The surface this nanobody covers is a mixed one: a helical face where leucine, isoleucine and alanine sit among lysines and glutamates, edged by loops offering lysine, leucine, serine and asparagine. It belongs to a helix-turn-helix protein from Ruminococcus, and the sequence used may be one domain of it. The structures and binding effects described here were all computed, not measured in the lab.

Target, helix-turn-helix protein: MIAKRLKEARKKAKLSQEKVAELLNTSRSNISKYENGNANPDLDIFAELCKIYNVSADEILGIERETYTNNYNISSHDNSTQNININNK
Starting nanobody: QVQLVESGGGLVQAGGSLRLSCAASGFTGDIIFYWWYRQAPGKEREWVAAILTNNGNTWYADSVKGRFTISRDNAKNTVYLQMNSLKPEDTAVYYCNVLDSSSSDAEADYWGQGTQVTVSA

Predicted structure:
Amino acid sequence: MIAKRLKEARKKAKLSQEKVAELLNTSRSNISKYENGNANPDLDIFAELCKIYNVSADEILGIERETYTNNYNISSHDNSTQNININNK
Amino acid sequence: QVQLVESGGGLVQAGGSLRLSCAASGFTGDIIFYWWYRQAPGKEREWVAAILTNNGNTWYADSVKGRFTISRDNAKNTVYLQMNSLKPEDTAVYYCNVLDSSSSDAEADYWGQGTQVTVSA
């Protein structure tokens, strides 16, 4: 389940297992094990995979949340300005 | 077709610095990643560094961490490699590689001619 989402995220990012392994300084075999469910990445590796694939951890974990249309707290300082009723991910 | 032109190589004494550049052109989408690789005579090509263009996140091979810095200029479609504290074992032809958003898979690799870096003792 998570393994399948890791594989799908890699393919969507258009990265080979070899290139992902290079970025992690690990073997392609380890990436394959994560993607077929023969091993789970630890949380540090998982976080790095999300950074490499540029995806939310929630997407890979399968955690669905409702997105609320709240004004984000860009605060700092007021109201400056703008914006921002944003549904960005 | 995507074209990659590496430049900035040369002969330098150990402890010296060089800055490599790679200009990418001819792509149809946006560039997502840049990589630097190097290949010494008689050795397999080895990965050196990578940068994700959207947010500037970087990754380095253990052999160059703390000495090399990858950076990019998205407006010029150019990636750089600042190489400091050079050692004779850094001697190699250096290549850049890109992942373009229009590529159908990681197999659509484009390689330039490379730029020679030679570090003398």
């Amino acid at each position: 389940m998570i393994a399948k989402r890791l594989k799908e995220a890699r393919k969507k990012a258009k990265l080979s297992q070899e290139k992902v392994a290079e970025l992690l300084n690990t073997s392609r075999s380890n990436i394959s094990k994560y993607e077929n469910g023969n091993a789970n990445p630890d949380l540090d590796i998982f976080a790095e995979l999300c950074k490499i694939y540029n995806v939310s951890a929630d997407e890979i974990l399968g955690i669905e949340r409702e997105t609320y249309t709240n004004n984000y707290n860009i605060s700092s300082h007021d109201n400056s300005t703008q914006n921002i009723n944003i549904n960005n991910k | 077709q995507v074209q990659l032109v590496e430049s900035g190589g040369g002969l330098v004494q150990a402890g010296g610095s060089l800055r490599l550049s790679c200009a990418a052109s001819g792509f149809t989408g946006d560039i997502i990643f840049y990589w630097w690789y190097r290949q010494a005579p008689g050795k397999e090509r080895e990965w050196v560094a990578a940068i994700l263009t959207n947010n500037g996140n970087t990754w380095y091979a253990d052999s160059v961490k703390g000495r090399f810095t990858i950076s990019r200029d998205n407006a010029k479609n150019t990636v750089y490699l600042q190489m400091n504290s050079l050692k004779p074992e850094d001697t190699a032809v250096y290549y850049c590689n890109v992942l373009d958003s229009s590529s159908s898979d990681a197999e659509a690799d484009y390689w330039g001619q490379g730029t020679q870096v030679t570090v003398s003792a």

Numbering runs sequentially along each chain, so it won't match the usual antibody schemes. In the starting model, the binder's Phe33 and Trp35 (CDR1) lay against the target's Leu15, with Phe33 also on Leu23 and Trp35 on Lys19. Trp59 (CDR2) covered the target's Leu23, Glu48, Lys51 and Ile52 and hydrogen-bonded to Glu48. CDR3 ran along the target's Lys14 and Lys19. This was the first incumbent.

The first variant combined two CDR2 replacements, asparagine 54 to serine and tryptophan 59 to valine. It was far less likely to bind, by the model, and the incumbent stayed. Binder Asn54 had only grazed the target's Asn54, whereas Trp59 had broad contacts. No reliable pose came back, so the new contacts can't be read. Losing the large aromatic surface may have mattered, but the pair doesn't separate the two effects.

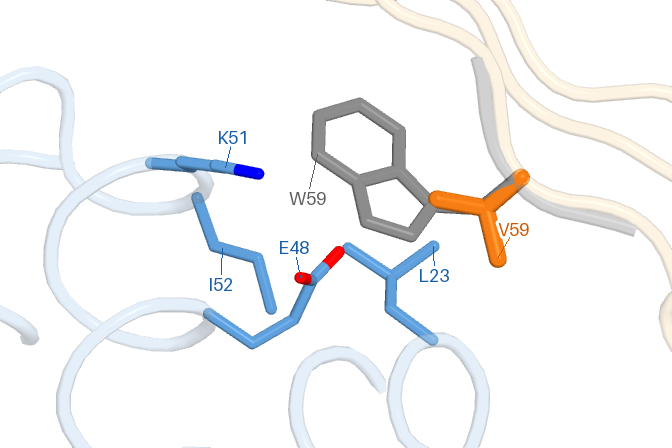
Tryptophan 59 to valine, with the variant laid onto the earlier design's pose, near target Leu23, Glu48, Lys51 and Ile52; the old side chain is gray, the new one orange and the target's residues blue. The close-ups each come from a single predicted structure, whose polar contacts are dashed; only those that persist from model to model count as bonds in the text.

Next came phenylalanine 33 to methionine, in CDR1. This variant was inferior by the score, so it was dropped. Phe33 had rested on the target's Leu15 and Leu23; Met33 kept only Leu23. Methionine is greasy too, but it lacks the aromatic ring, which probably suited this leucine pair better.

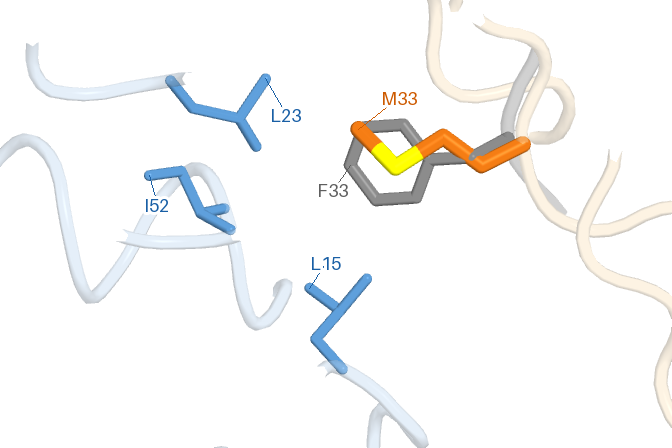
Phenylalanine 33 to methionine, with target Leu15, Leu23 and Ile52.

Leucine 52 to arginine, in CDR2, ranked higher and became the new incumbent. Leu52 had only packed against the target's Asn54. Arg52 kept that contact, and its side chain added a hydrogen bond to the backbone of the target's Ile52. A polar side chain that can hydrogen-bond likely suits this edge better than a purely greasy one.

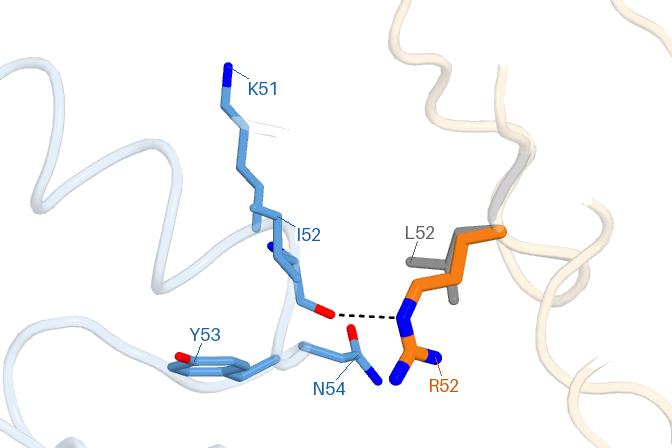
Leucine 52 to arginine, with target Lys51, Ile52, Tyr53 and Asn54.

With Arg52 in place, alanine 108 to tyrosine near the end of CDR3 left the ranking essentially unchanged, and the incumbent held. Ala108 had no lasting contact with the target, while Tyr108 packed on the target's Lys19. The added contact was apparently worth little to the predicted binding.

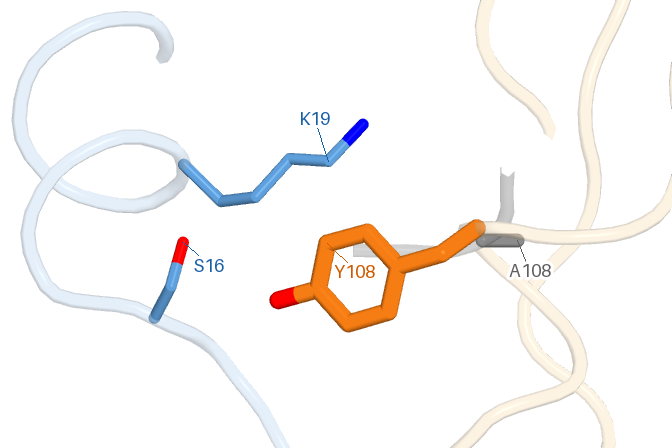
Alanine 108 to tyrosine, with target Ser16 and Lys19.

Serine 101 to aspartate, also in CDR3, was neither superior nor inferior by the score, and wasn't carried forward. Residue 101 used its backbone to hydrogen-bond to the target's Lys14 before and after. Aspartate's negative charge might be expected to help beside a lysine, but the model showed no new side-chain contact.

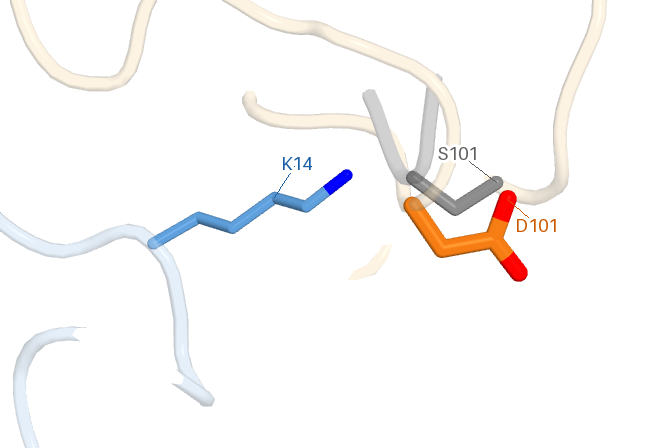
Serine 101 to aspartate, with target Lys14.

One position along, serine 102 to leucine was expected to leave affinity about where it was; the incumbent remained. Both side chains made only slight contact with the target's Lys14. Extra greasy bulk probably had little to rest on there.

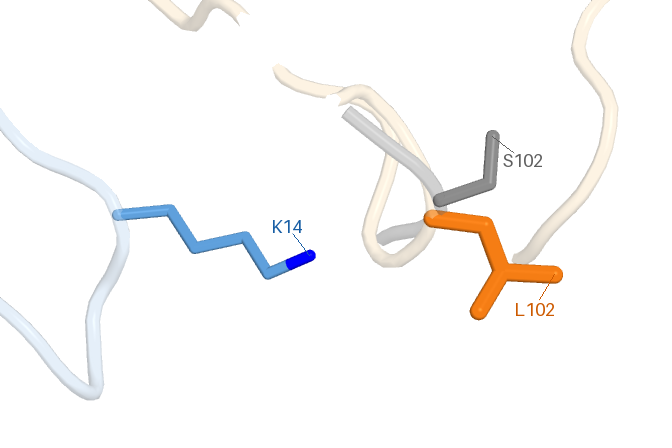
Serine 102 to leucine, with target Lys14.

Tryptophan 59 to tyrosine, tested alone, was expected to reduce affinity and was rejected. Tyr59 still packed on the target's Leu23, Glu48 and Ile52, but it lost the packing on Lys51 and the hydrogen bond to Glu48. Tyrosine is aromatic but smaller, so its reduced coverage is a plausible reason.

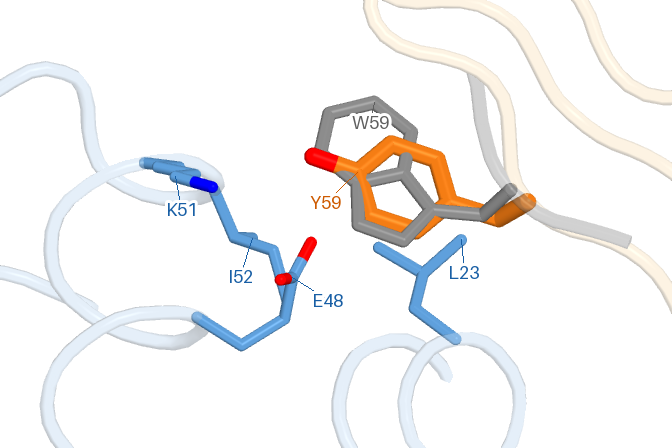
Tryptophan 59 to tyrosine, with target Leu23, Glu48, Lys51 and Ile52.

Serine 103 to glutamate, in CDR3, was about as likely to bind as the incumbent, by the model, and so didn't displace it. The backbone hydrogen bond from residue 103 to the target's Lys14 persisted. Elsewhere, the binder's Glu107 gained packing on the target's Lys19, with no visible benefit to the ranking.

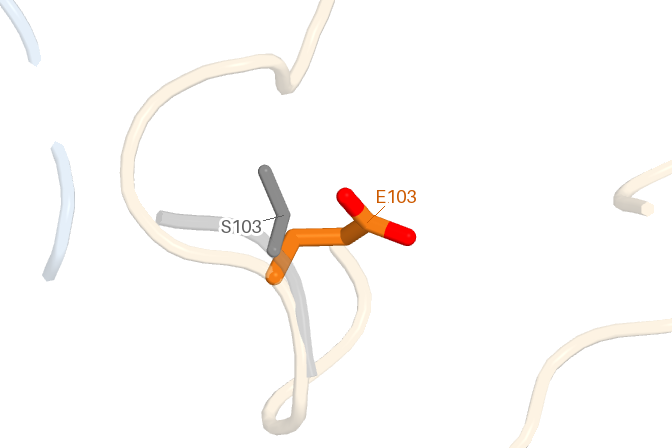
Serine 103 to glutamate, where no target residue is close enough to be drawn.

Another variant paired tryptophan 59 to tyrosine with serine 101 to asparagine. It ranked lower than the incumbent, which stayed. Tyr59 showed the same losses as before, the Lys51 packing and the Glu48 hydrogen bond, while Asn101 kept the backbone bond to the target's Lys14. Since the tyrosine replacement was also inferior alone, it probably accounts for much of the drop, though asparagine 101 was never isolated.

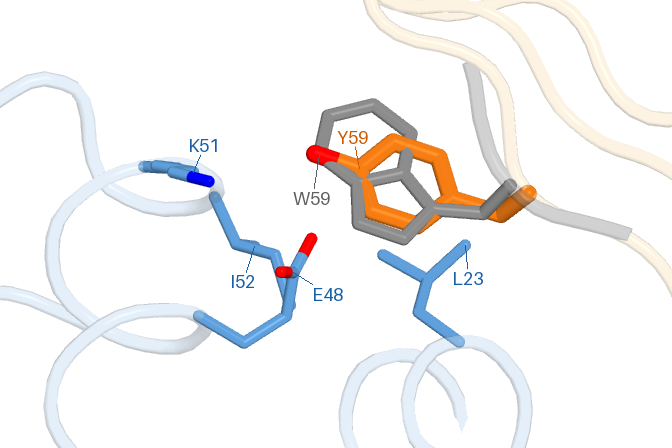
Tryptophan 59 to tyrosine, with target Leu23, Glu48, Lys51 and Ile52.

Then phenylalanine 33 to glycine was combined with alanine 106 to proline. The result was less likely to bind, by the model, and was set aside. Phe33 had covered the target's Leu15 and Leu23, and Ala106 had packed on Leu15; neither new residue held a steady contact. Arg52 also lost its contacts with the target's Ile52 and Asn54, and Tyr60 its backbone bond to Asn25. Glycine's missing side chain is a likely contributor, but the two replacements can't be told apart.

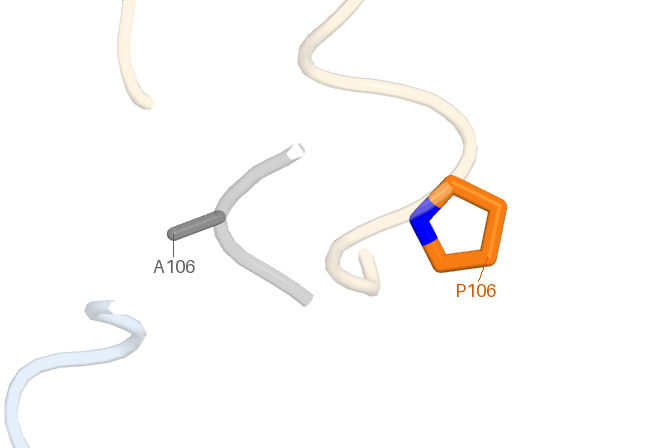
Alanine 106 to proline, with the old binder laid onto the new pose and no target residue close enough to be drawn.

Two CDR2 replacements followed together, arginine 52 to lysine and tryptophan 59 to glutamate. The variant was far inferior by the score, and the incumbent survived. Arg52 had bonded to the backbone of the target's Ile52, and Trp59 had its wide contact patch. The new pose was too uncertain to interpret. Putting a negative charge near the target's Glu48 in place of a large aromatic seems unfavorable, but lysine 52 may have contributed.

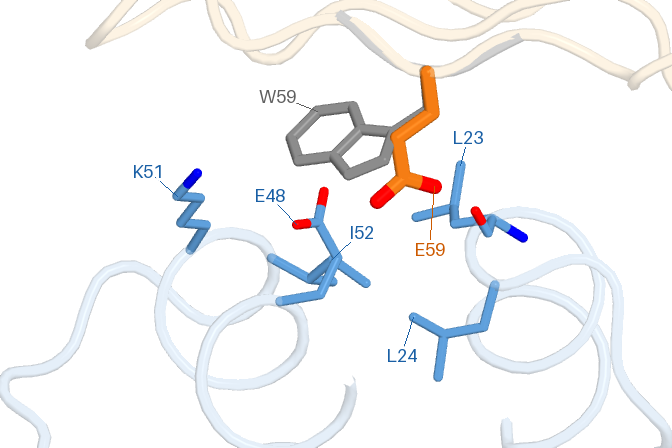
Tryptophan 59 to glutamate, with the variant laid onto the earlier design's pose, near target Leu23, Leu24, Glu48, Lys51 and Ile52.

Serine 103 to histidine made no real difference to the ranking, so the incumbent was kept. This time the backbone hydrogen bond to the target's Lys14 disappeared, leaving only a light touch. That bond therefore seems to add little to the predicted affinity.

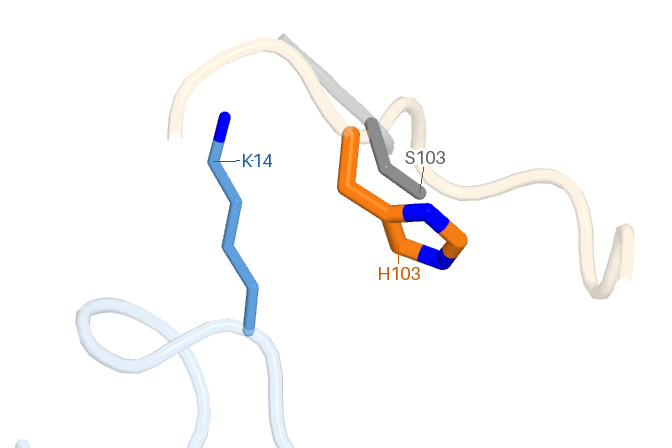
Serine 103 to histidine, with target Lys14.

Phenylalanine 33 to methionine was tried again, now alongside Arg52. Again it was expected to reduce affinity, and again it was discarded. Met33 made only faint contact with the target's Leu15 and Leu23, and the binder's Trp59 lost its packing on Glu48. The flexible, non-aromatic side chain again looks like a weaker cover for the leucines.

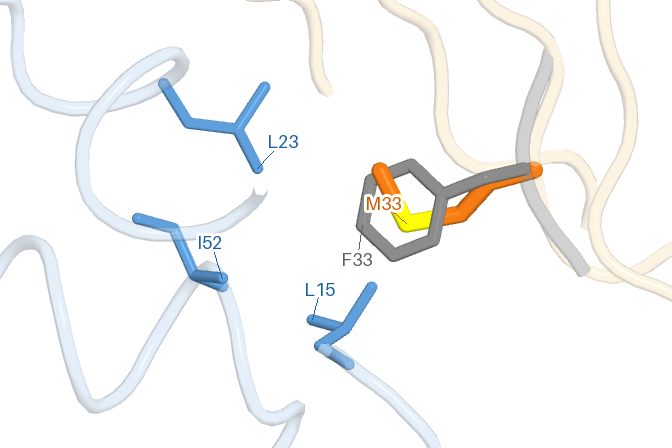
Phenylalanine 33 to methionine, with target Leu15, Leu23 and Ile52.

Alanine 50 to tryptophan, in CDR2, ranked far lower, leaving the incumbent in place. Ala50 had just brushed the target's Leu23. The variant gave no dependable pose, so there are no new contacts to compare; the likeliest problem is sheer size, a very large side chain where a tiny one had been.

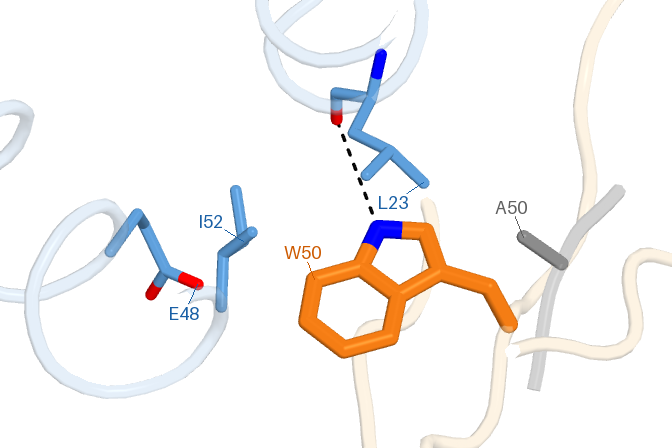
Alanine 50 to tryptophan, with target Leu23, Glu48 and Ile52.

Aspartate 105 to isoleucine, in CDR3, was on a par with the incumbent by the score and went no further. Asp105 had made marginal contact with the target's Lys14, and Ile105 made none that lasted. The negative charge at 105 apparently mattered little to the prediction.

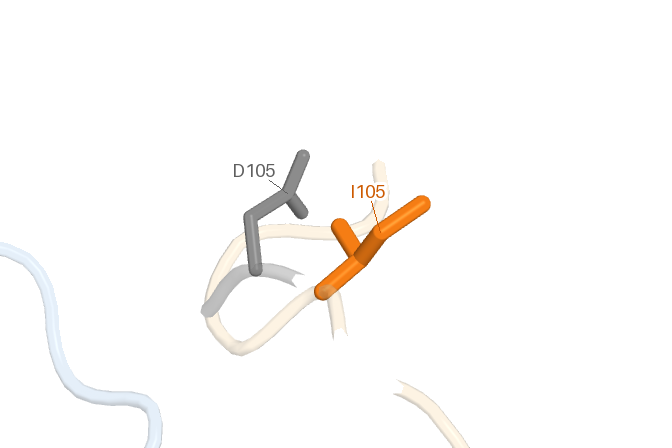
Aspartate 105 to isoleucine, where no target residue is close enough to be drawn.

Glutamate 107 to histidine was no more and no less likely to bind, by the model, so the incumbent carried on. Glu107 had hydrogen-bonded to and packed on the target's Ser16; His107 scarcely reached it. In this context, the serine contact appeared dispensable.

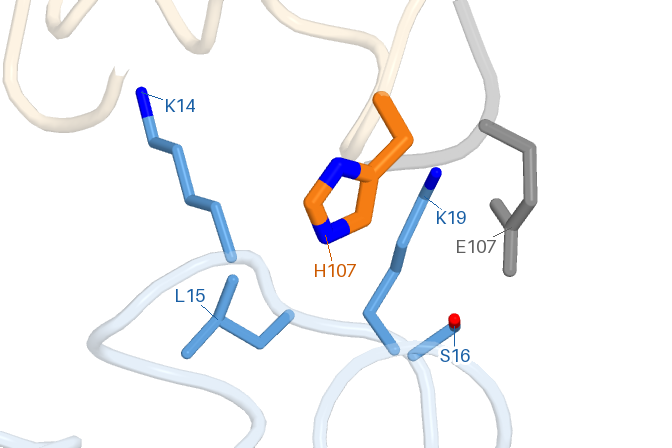
Glutamate 107 to histidine, with target Lys14, Leu15, Ser16 and Lys19.

Aspartate 105 to glutamate likewise left expected affinity level, and it wasn't adopted. The charge stayed and the side chain grew longer, yet the slight contact with the target's Lys14 was gone. As with isoleucine, the position seemed indifferent.

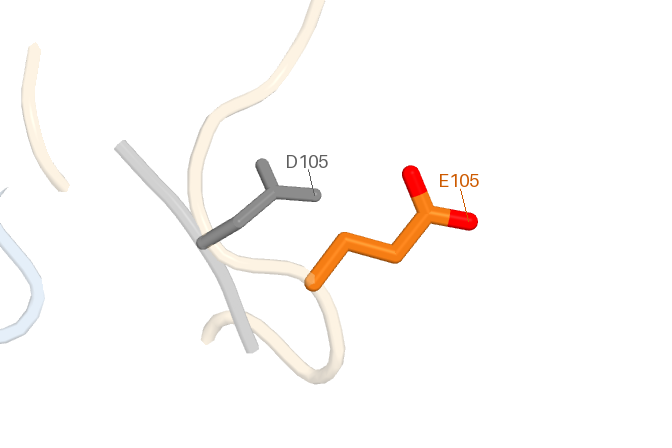
Aspartate 105 to glutamate, where no target residue is close enough to be drawn.

A further variant joined phenylalanine 33 to tyrosine with alanine 106 to glutamate. It was superior by the score and took over as the incumbent. Tyr33 gave up the packing on the target's Leu15 and Leu23, but its side chain hydrogen-bonded to the backbone of Ile52, where Arg52 lost its own bond. Glu106 replaced packing on Leu15 with hydrogen bonds to Ser16, backbone and side chain, and packing on Lys19. Glu107 formed a salt bridge with Lys19, while Tyr37 lost its bond to Glu22. Acidic groups near a lysine make sense, but the gain belongs to the pair.

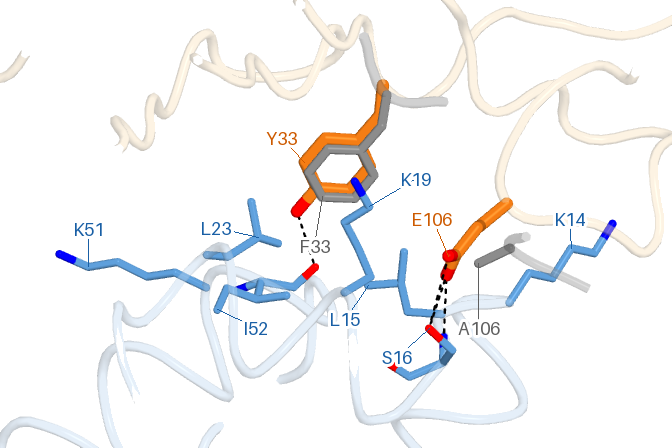
Alanine 106 to glutamate and phenylalanine 33 to tyrosine, with target Lys14, Leu15, Ser16, Lys19, Leu23, Lys51 and Ile52.

Isoleucine 32 to leucine, in CDR1, was far less likely to bind, by the model, and was not kept. Neither side chain held a steady contact with the target. Trp59 lost packing on the target's Lys51 and Asp62 its contacts with Asn25, while Tyr37 gained contacts with Glu22. These shifts don't clearly explain so large a drop.

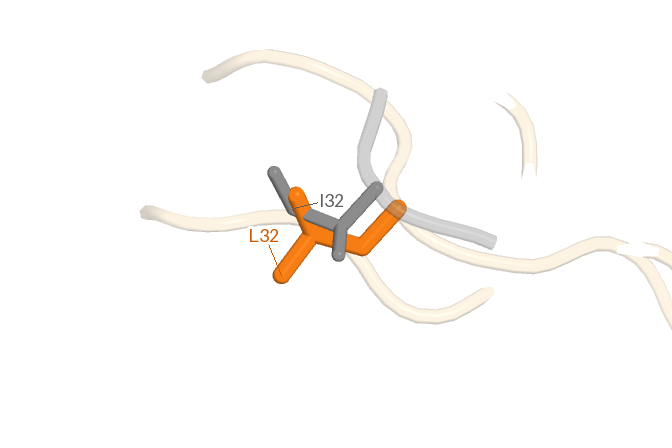
Isoleucine 32 to leucine, where no target residue is close enough to be drawn.

The overall best was therefore the design carrying Arg52, Tyr33 and Glu106, which ranked far higher than the starting nanobody in the predictions.

Final nanobody: QVQLVESGGGLVQAGGSLRLSCAASGFTGDIIYYWWYRQAPGKEREWVAAIRTNNGNTWYADSVKGRFTISRDNAKNTVYLQMNSLKPEDTAVYYCNVLDSSSSDEEADYWGQGTQVTVSA

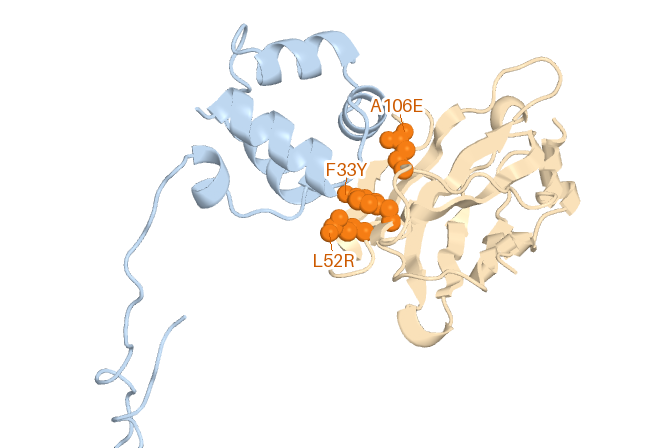
The whole final complex, with the target in pale blue, the binder in pale orange, and the side chains that differ from the start as orange spheres.

What do the predictions favor against this target? First, a tryptophan at binder position 59, over the target's Leu23, Glu48, Lys51 and Ile52. Tyrosine was inferior there, and valine and glutamate appeared only in far inferior pairs. Position 33 seems to favor an aromatic: methionine ranked lower both times, and glycine did so in a pair. Tyrosine came through alongside Glu106, so its own share is unknown.

At position 52, arginine was preferred to leucine beside the target's Ile52 and Asn54; lysine was never tested alone. Around the target's Ser16 and Lys19, a polar, acidic side chain at 106 looks promising, with the same caveat about its partner. Glu107 joins in there, but histidine cost nothing at 107 before Glu106 was present, so its value now is untested.

The predictions advise against tryptophan at 50 and leucine at 32, the latter without a clear contact-based reason. Positions 101, 102, 103, 105 and 108 tolerated the single replacements tried, so they look like poor places to seek large gains. Trp35, Trp47, Tyr60, Asp62 and Leu99 also touch the target in the final model, but none was varied, so their importance remains an open question.